Biochemist: The target is acyl carrier protein from Streptomyces: MTATYEDVYRLIQGTLTDTFQVPAQDVRPDAAISTLELDSLAVAELTVMLSEQLGVAVIEGAVTAETTLAEFAQQIESAATGQDSAGHLENR

The starting minibinder is: SLEKEIVRKLRKISPRGAEEVERLFRRGASREEVLRVLYRLLREVKTRKEARELIRIIIELARSMGIELSDEEVPKLYKDALKRIAQ

In silico complex, binder last:
Amino acid sequence: MTATYEDVYRLIQGTLTDTFQVPAQDVRPDAAISTLELDSLAVAELTVMLSEQLGVAVIEGAVTAETTLAEFAQQIESAATGQDSAGHLENR
Amino acid sequence: SLEKEIVRKLRKISPRGAEEVERLFRRGASREEVLRVLYRLLREVKTRKEARELIRIIIELARSMGIELSDEEVPKLYKDALKRIAQ
Repeated sequence: MTATYEDVYRLIQGTLTDTFQVPAQDVRPDAAISTLELDSLAVAELTVMLSEQLGVAVIEGAVTAETTLAEFAQQIESAATGQDSAGHLENR
Repeated sequence: SLEKEIVRKLRKISPRGAEEVERLFRRGASREEVLRVLYRLLREVKTRKEARELIRIIIELARSMGIELSDEEVPKLYKDALKRIAQ
């Protein structure tokens, strides 16, 4: 089964609230990731968790200070659906 | 103090490692020497939680030395630790 945008967004939302203790009211599609007070280790941990659960390579370097949670989810969903080139899941 | 906080946090991860670091601080060992011990301990952690907490200690000590680990280095430390744990 292929993850939808909504599946990805819900996974991001749950991980942020449950694992990283981000207040649920701050987890909105238009929130920039940089505003959630996550340090670089927390972002790395988040990307690893998402990569494992979704079977894609989630790369911290593609996330900018301005990337919103919706944009992040869409990037992940796009990678998961367009993904079968050999290089993406094998670490570049 | 920073040194007491580092030992306190490390005790929850590796009691033997905390004793080693505490002895180093007491004898006035350099922070570089302590940092090398922390990197060695990172290769021995058994859980993701331990890896996360130890990397936070490493970041804190490095900052006290004027060293800011980059946005590339921190993820690499974490991911490398996870690979070792998975074995």

Structural biologist: The structures and binding outcomes here are all predictions, with no affinity measurements behind them.

Biochemist: What happens with R52A and P75L in the binder?

Structural biologist: R52, on helix 4, lies against the target's L41 and forms a salt bridge with its E45. P75, on helix 5, touches target A44 and E60. Predicted affinity rises, and this variant becomes the current lead. A52 still touches L41, while L75 meets target A44 and T47. Binder R56 takes over the bridge to E45 and binder D71 gains a hydrogen bond to target S40, although binder K79 and L82 lose touch with target V48. Alanine may make room for R56, and leucine may fit this surface better, but either mutation could account for the gain.

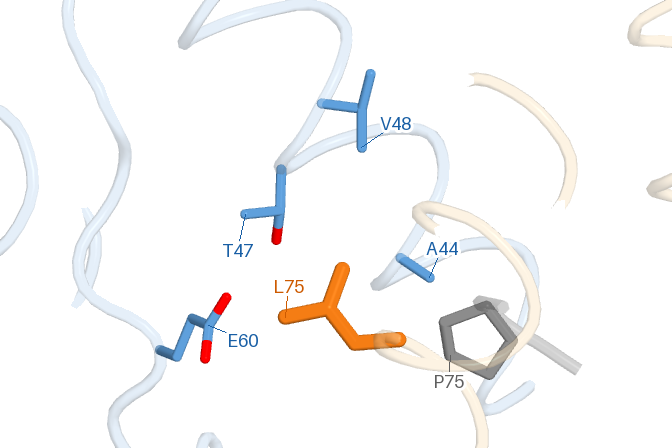
P75L near target A44, T47, V48 and E60, with the old side chain gray, the new one orange and target residues blue. Each close-up shows one of several predicted models, with close polar atoms joined by dashes; the discussion ignores those that don't recur across predictions.

Biochemist: How about R48K, V74T, L75N and K79N?

Structural biologist: R48, on helix 4, pairs with target E52. On helix 5, V74 touches target S40 and L41, L75 covers A44 and T47, and K79 pairs with E60. The predicted loss is large, so the lead stays. The variant has no reliable placement on the target from which to read contacts. Polar groups at 74 and 75 may spoil hydrophobic packing, though the other mutations could contribute.

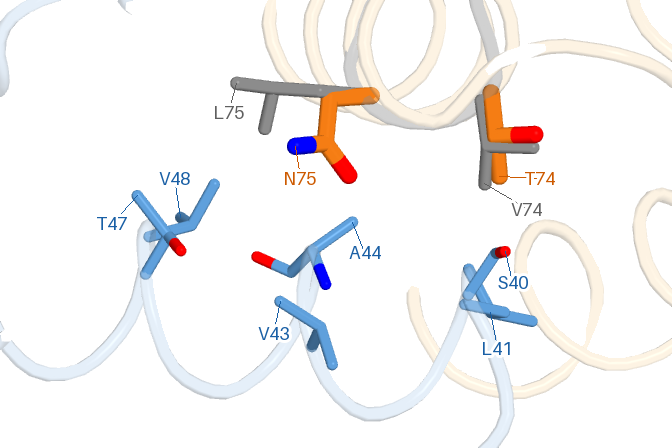
L75N and V74T, overlaid on the earlier design's pose, near target S40, L41, A44 and T47.

Biochemist: What do K4R, A52K, L54Q and K76R do together?

Structural biologist: A52 touches target L41, while K4, L54 and K76, on helices 1, 4 and 5, make no consistent target contact. Predicted affinity is about unchanged, and the mutations are not kept. K52 forms a salt bridge with target E45, but binder R56 loses target D39 and binder Y78 loses target L41. The new pairing may roughly offset those losses.

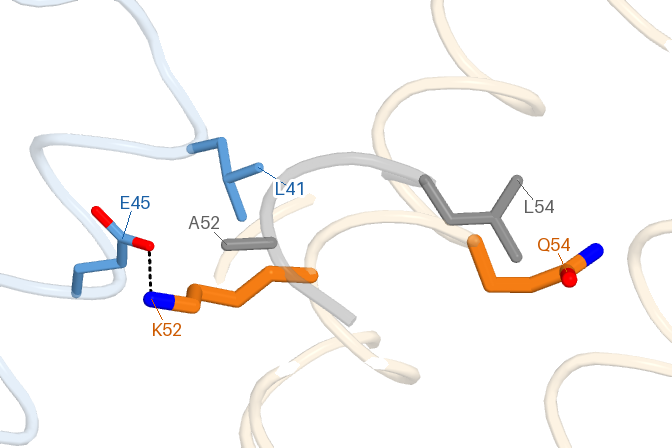
A52K and L54Q, shown with target L41 and E45.

Biochemist: And I55L, R56L, Y78S and K79R?

Structural biologist: I55 and R56, on helix 4, both rest on target L41, and R56 also bridges to D39 and E45. On helix 5, Y78 spans target L41, A44, E45 and V48, and K79 pairs with E60. Predicted affinity falls sharply, leaving the lead as it is. No dependable binding arrangement emerges. I suspect the removal of R56's charge and Y78's ring, since the other mutations are conservative, but this variant cannot separate them.

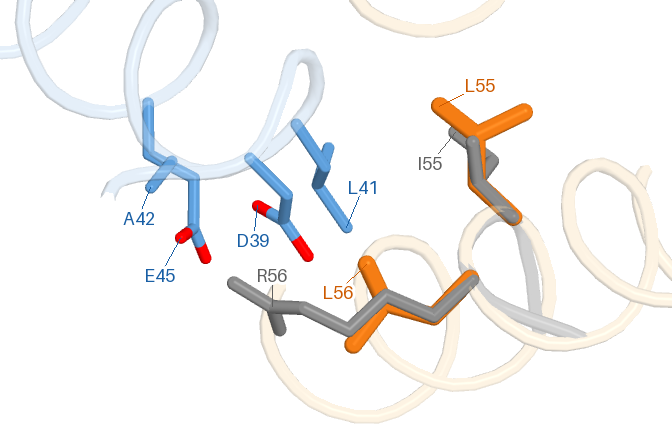
R56L and I55L, superimposed on the earlier design's pose, with target D39, L41, A42 and E45.

Biochemist: What comes of A52Y, D71I, E72N and L75W?

Structural biologist: A52 touches target L41. Along helix 5, D71 hydrogen-bonds to target S40, E72 grazes E60 and G61, and L75 meets A44 and T47. This brings a large predicted loss, and the variant is dropped. Y52 touches target L41 and E45, I71 reaches S40, V43, V63 and T64, and W75 stays on A44 and T47. N72 lies against target E60 and G61, hydrogen-bonding to the G61 backbone. However, binder R56 loses E45 and binder Y78 loses L41. Added bulk may disturb central interactions that matter more than the new contacts.

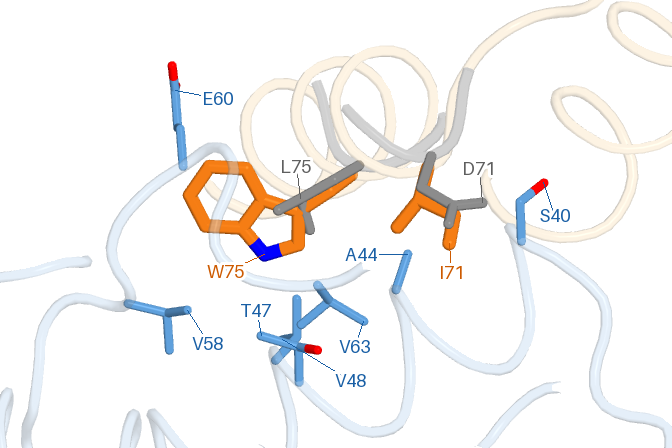
L75W and D71I among target S40, A44, T47 and V63.

Biochemist: What does Y78R do alone?

Structural biologist: The tyrosine lies across target L41, A44, E45 and V48. Predicted affinity falls steeply, so Y78 stays. The model cannot place this variant with confidence. Although arginine could in principle pair with E45, this largely nonpolar patch probably suits a broad ring better than a flexible, charged chain.

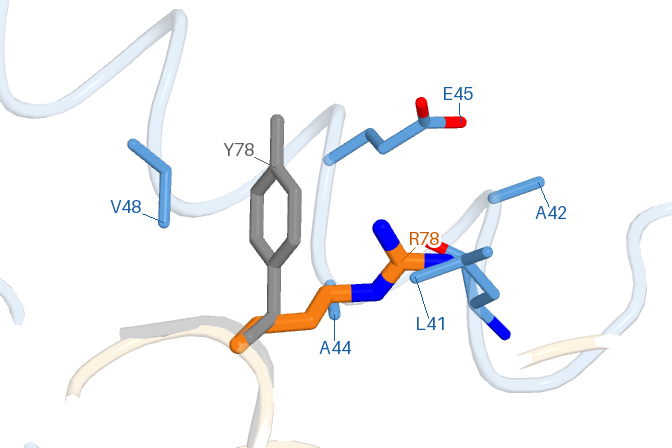
Y78R, laid onto the earlier design's pose, beside target L41, A44, E45 and V48.

Biochemist: And R56D alone?

Structural biologist: R56 bridges to target D39 and E45 while leaning on L41. The result is a large predicted loss, and the lead keeps arginine. There is no trustworthy bound structure, but aspartate would put a negative charge near acidic target residues, probably turning attraction into repulsion.

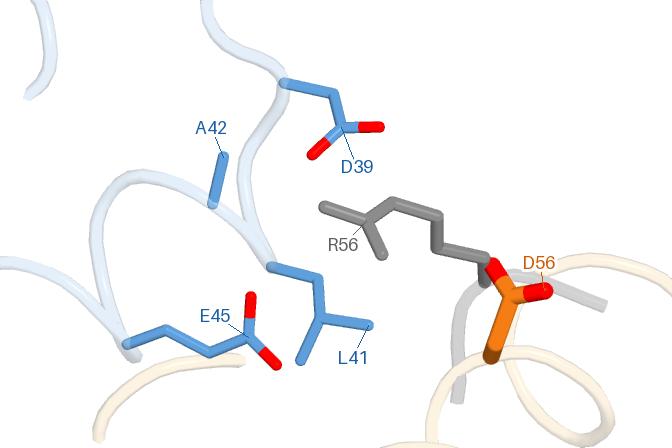
R56D with target D39, L41, A42 and E45.

Biochemist: How does D71Q fare?

Structural biologist: D71 makes a hydrogen bond to target S40. Here there is a predicted gain, and Q71 joins the current lead. It hydrogen-bonds to the backbone of S40 and packs against both S40 and target V43. The longer side chain probably helps it combine packing with a polar bond, and shedding a negative charge may also suit this acidic target.

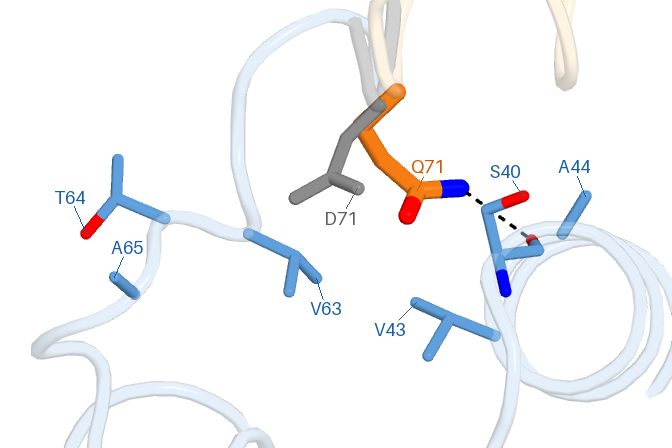
D71Q near target S40, V43, A44 and V63.

Biochemist: What about A52R, V74W, L75K and Y78I?

Structural biologist: A52 touches target L41, V74 touches S40 and L41, and L75 now covers A44, T47 and V58. Y78 spans its patch from target L41 to V48. Predicted affinity falls a long way, and none of these is carried forward. The variant's position on the target is uncertain. Losing the ring, crowding position 74 and putting a charge on the mostly nonpolar surface at 75 are all plausible causes.

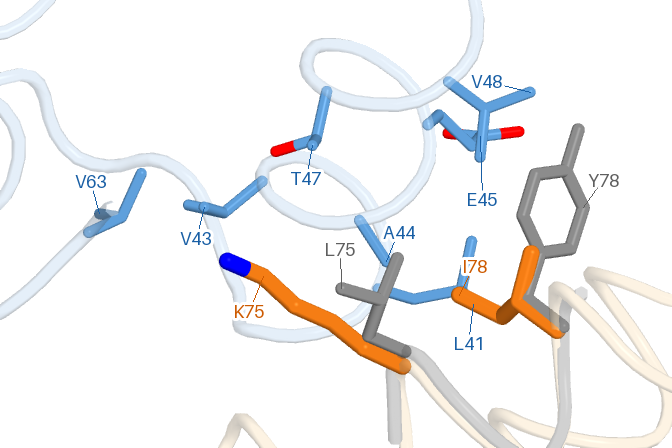
L75K and Y78I, overlaid on the earlier design's pose, with target L41, A44, T47 and V48.

Biochemist: What happens with L77M and K79L?

Structural biologist: Both are on helix 5. L77 has no persistent target contact, while K79 touches target V58 and pairs with E60. Predicted affinity holds about level, so the lead is unchanged. M77 also stays clear of the target, and L79 lies against target V48 and V58. Hydrophobic packing seems to compensate for the lost salt bridge.

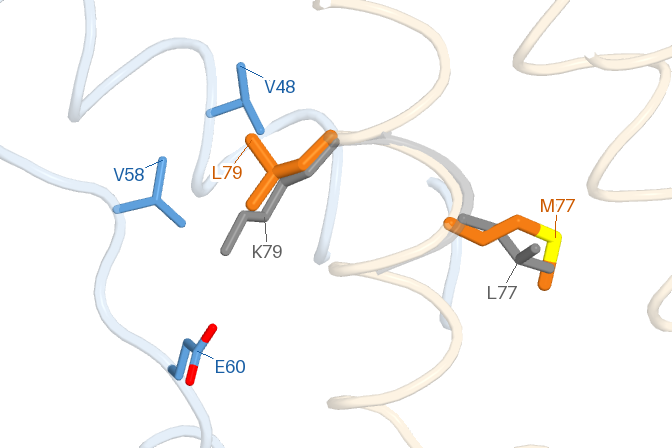
K79L and L77M, shown with target V48, V58 and E60.

Biochemist: And A52M?

Structural biologist: A52 touches only target L41. Predicted affinity falls, and alanine stays. Methionine reaches both L41 and target E45, and binder R56 loses its bridge to E45. The larger side chain probably obstructs that pairing without offering a charge of its own, as lysine does.

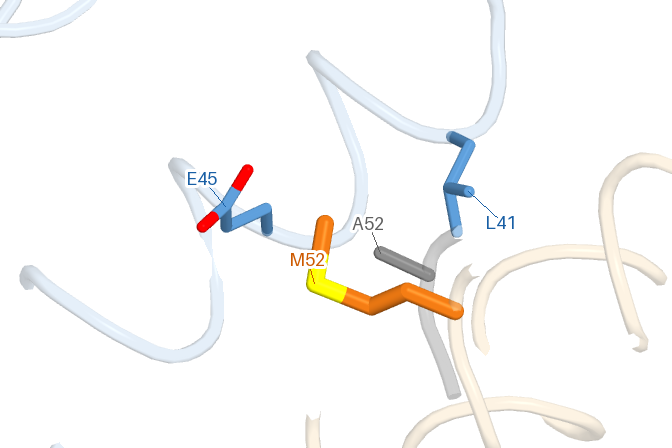
A52M beside target L41 and E45.

Biochemist: What about A52V with R84I?

Structural biologist: A52 again starts against target L41, and R84, on helix 5, makes no regular target contact. The pair gives a predicted loss and is set aside. I84 stays off the target, while V52 touches target L41 and E45. Binder R56 loses E45, and binder Y78 loses L41. The resemblance to A52M points to valine, although R84I cannot be excluded.

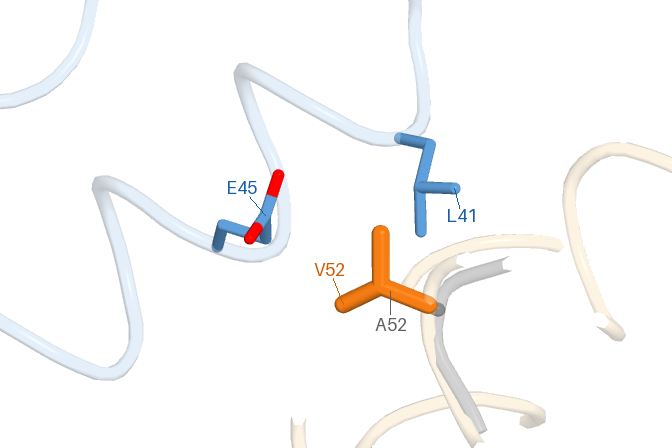
A52V next to target L41 and E45.

Biochemist: How does R56Y turn out?

Structural biologist: R56 links target D39 and E45 and rests on L41. Predicted affinity falls, so arginine remains. Tyrosine only brushes L41, the salt bridges disappear, and binder A52 and Y78 also lose contact with L41. This suggests that arginine helps seat its neighbours as well as supplying charge.

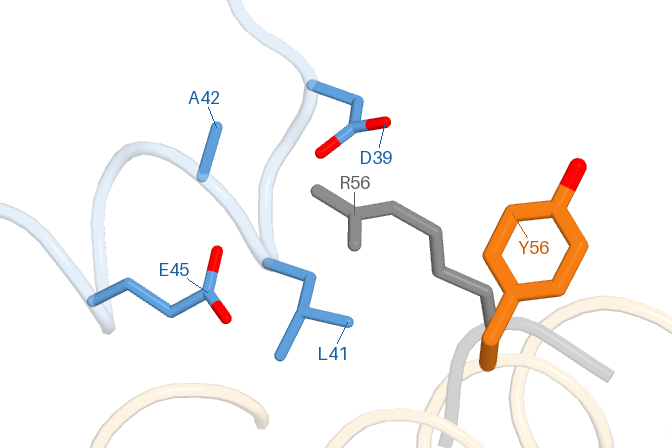
R56Y near target D39, L41, A42 and E45.

Biochemist: What do K4R, I13V, K76R and K79L give?

Structural biologist: K4 and I13, on helix 1, and K76, on helix 5, have no lasting target contacts. K79 touches target V58 and pairs with E60. Predicted affinity rises, and all four mutations enter the current lead. L79 packs against target V48, V58 and E60, while R76 now supplies the salt bridge to E60. The earlier variants containing K76R or K79L show no predicted gain, so the two may cooperate, with leucine adding packing and arginine replacing the charge pair. R4 and V13 remain off the interface, but indirect effects are possible.

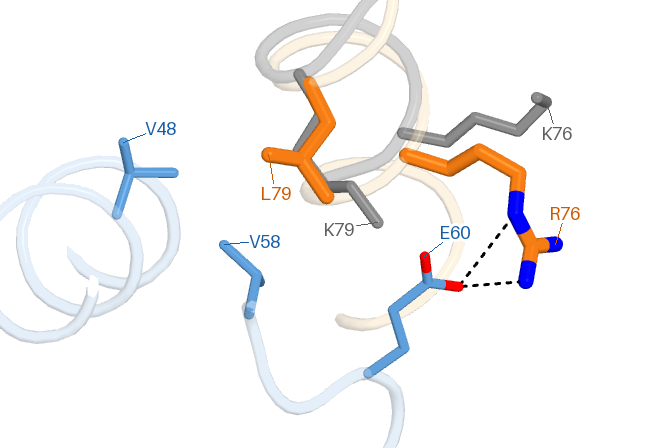
K79L and K76R with target V48, V58 and E60.

Biochemist: And R56Y combined with Y78I?

Structural biologist: R56 engages target D39, L41 and E45, and Y78 covers L41, A44, E45 and V48. A large predicted loss follows, and the lead stands. No convincing docked arrangement is found. The fall is greater than for R56Y alone in the previous lead, which suggests that isoleucine cannot replace the ring at 78 despite being hydrophobic.

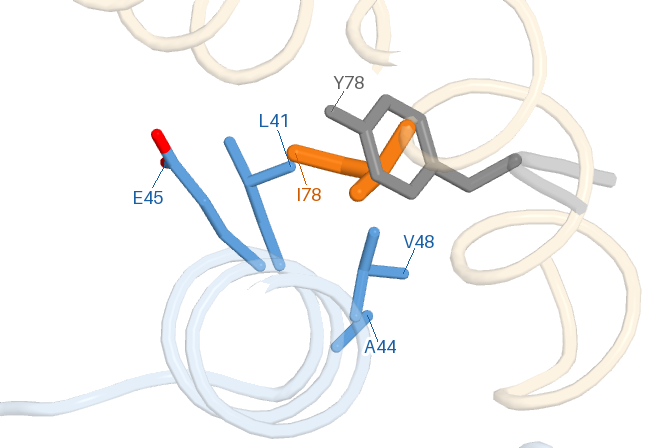
Y78I beside target L41, A44, E45 and V48.

Biochemist: What does S64K do?

Structural biologist: S64 sits on helix 4 without a stable target contact. Predicted affinity is essentially the same, and serine is retained. Lysine finds no partner either, probably because it is too far from the target for its charge to help.

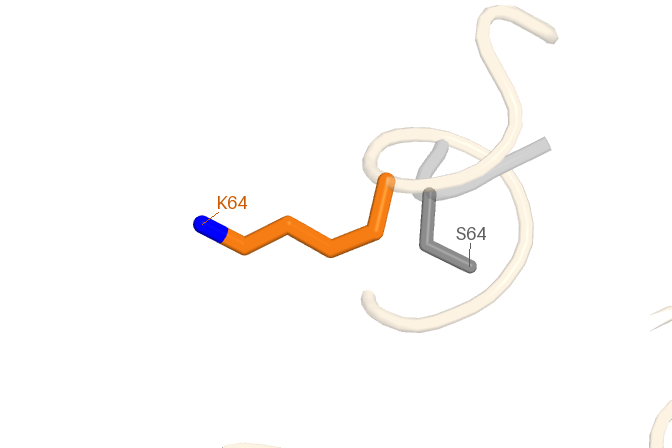
S64K, with no target residue close enough to be drawn.

Biochemist: Which design is best overall?

Structural biologist: The current lead, carrying K4R, I13V, R52A, D71Q, P75L, K76R and K79L. It shows a large predicted gain over the start, and its interface is modelled with confidence.

Its sequence is: SLEREIVRKLRKVSPRGAEEVERLFRRGASREEVLRVLYRLLREVKTRKEAAELIRIIIELARSMGIELSQEEVLRLYLDALKRIAQ

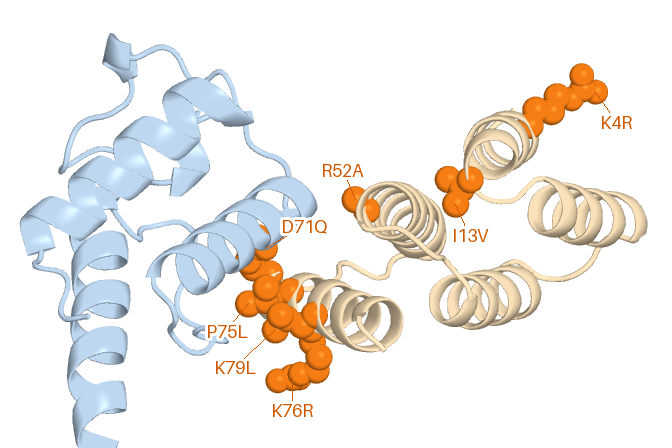
The whole final complex, with the target pale blue, the binder pale orange and side chains that differ from the start as orange spheres.

Biochemist: So what does this target want from a binder?

Structural biologist: The predictions favor nonpolar packing over target L41, A44, V48 and V58, with positive side chains placed to meet the surrounding acidic residues. The clearest requirements on the binder are arginine at 56, pairing with target D39 and E45, and tyrosine at 78, lying across the target helix. Alanine at 52 appears to leave room for R56, and glutamine is favored over aspartate at 71, beside target S40 and V43.

Leucines at binder positions 75 and 79, with arginine at 76 to meet target E60, are also favored, though only as parts of combined mutations. Binder I55 and V74 pack against target L41, and binder R48 pairs with target E52, but none is varied alone.

The predictions argue against replacing R56 or Y78, especially with a negative charge at 56, and against larger uncharged residues at 52. Less certainly, they disfavor polar or very bulky side chains at 74 and 75. Extra contacts seem to help only when the central salt bridges and packing survive.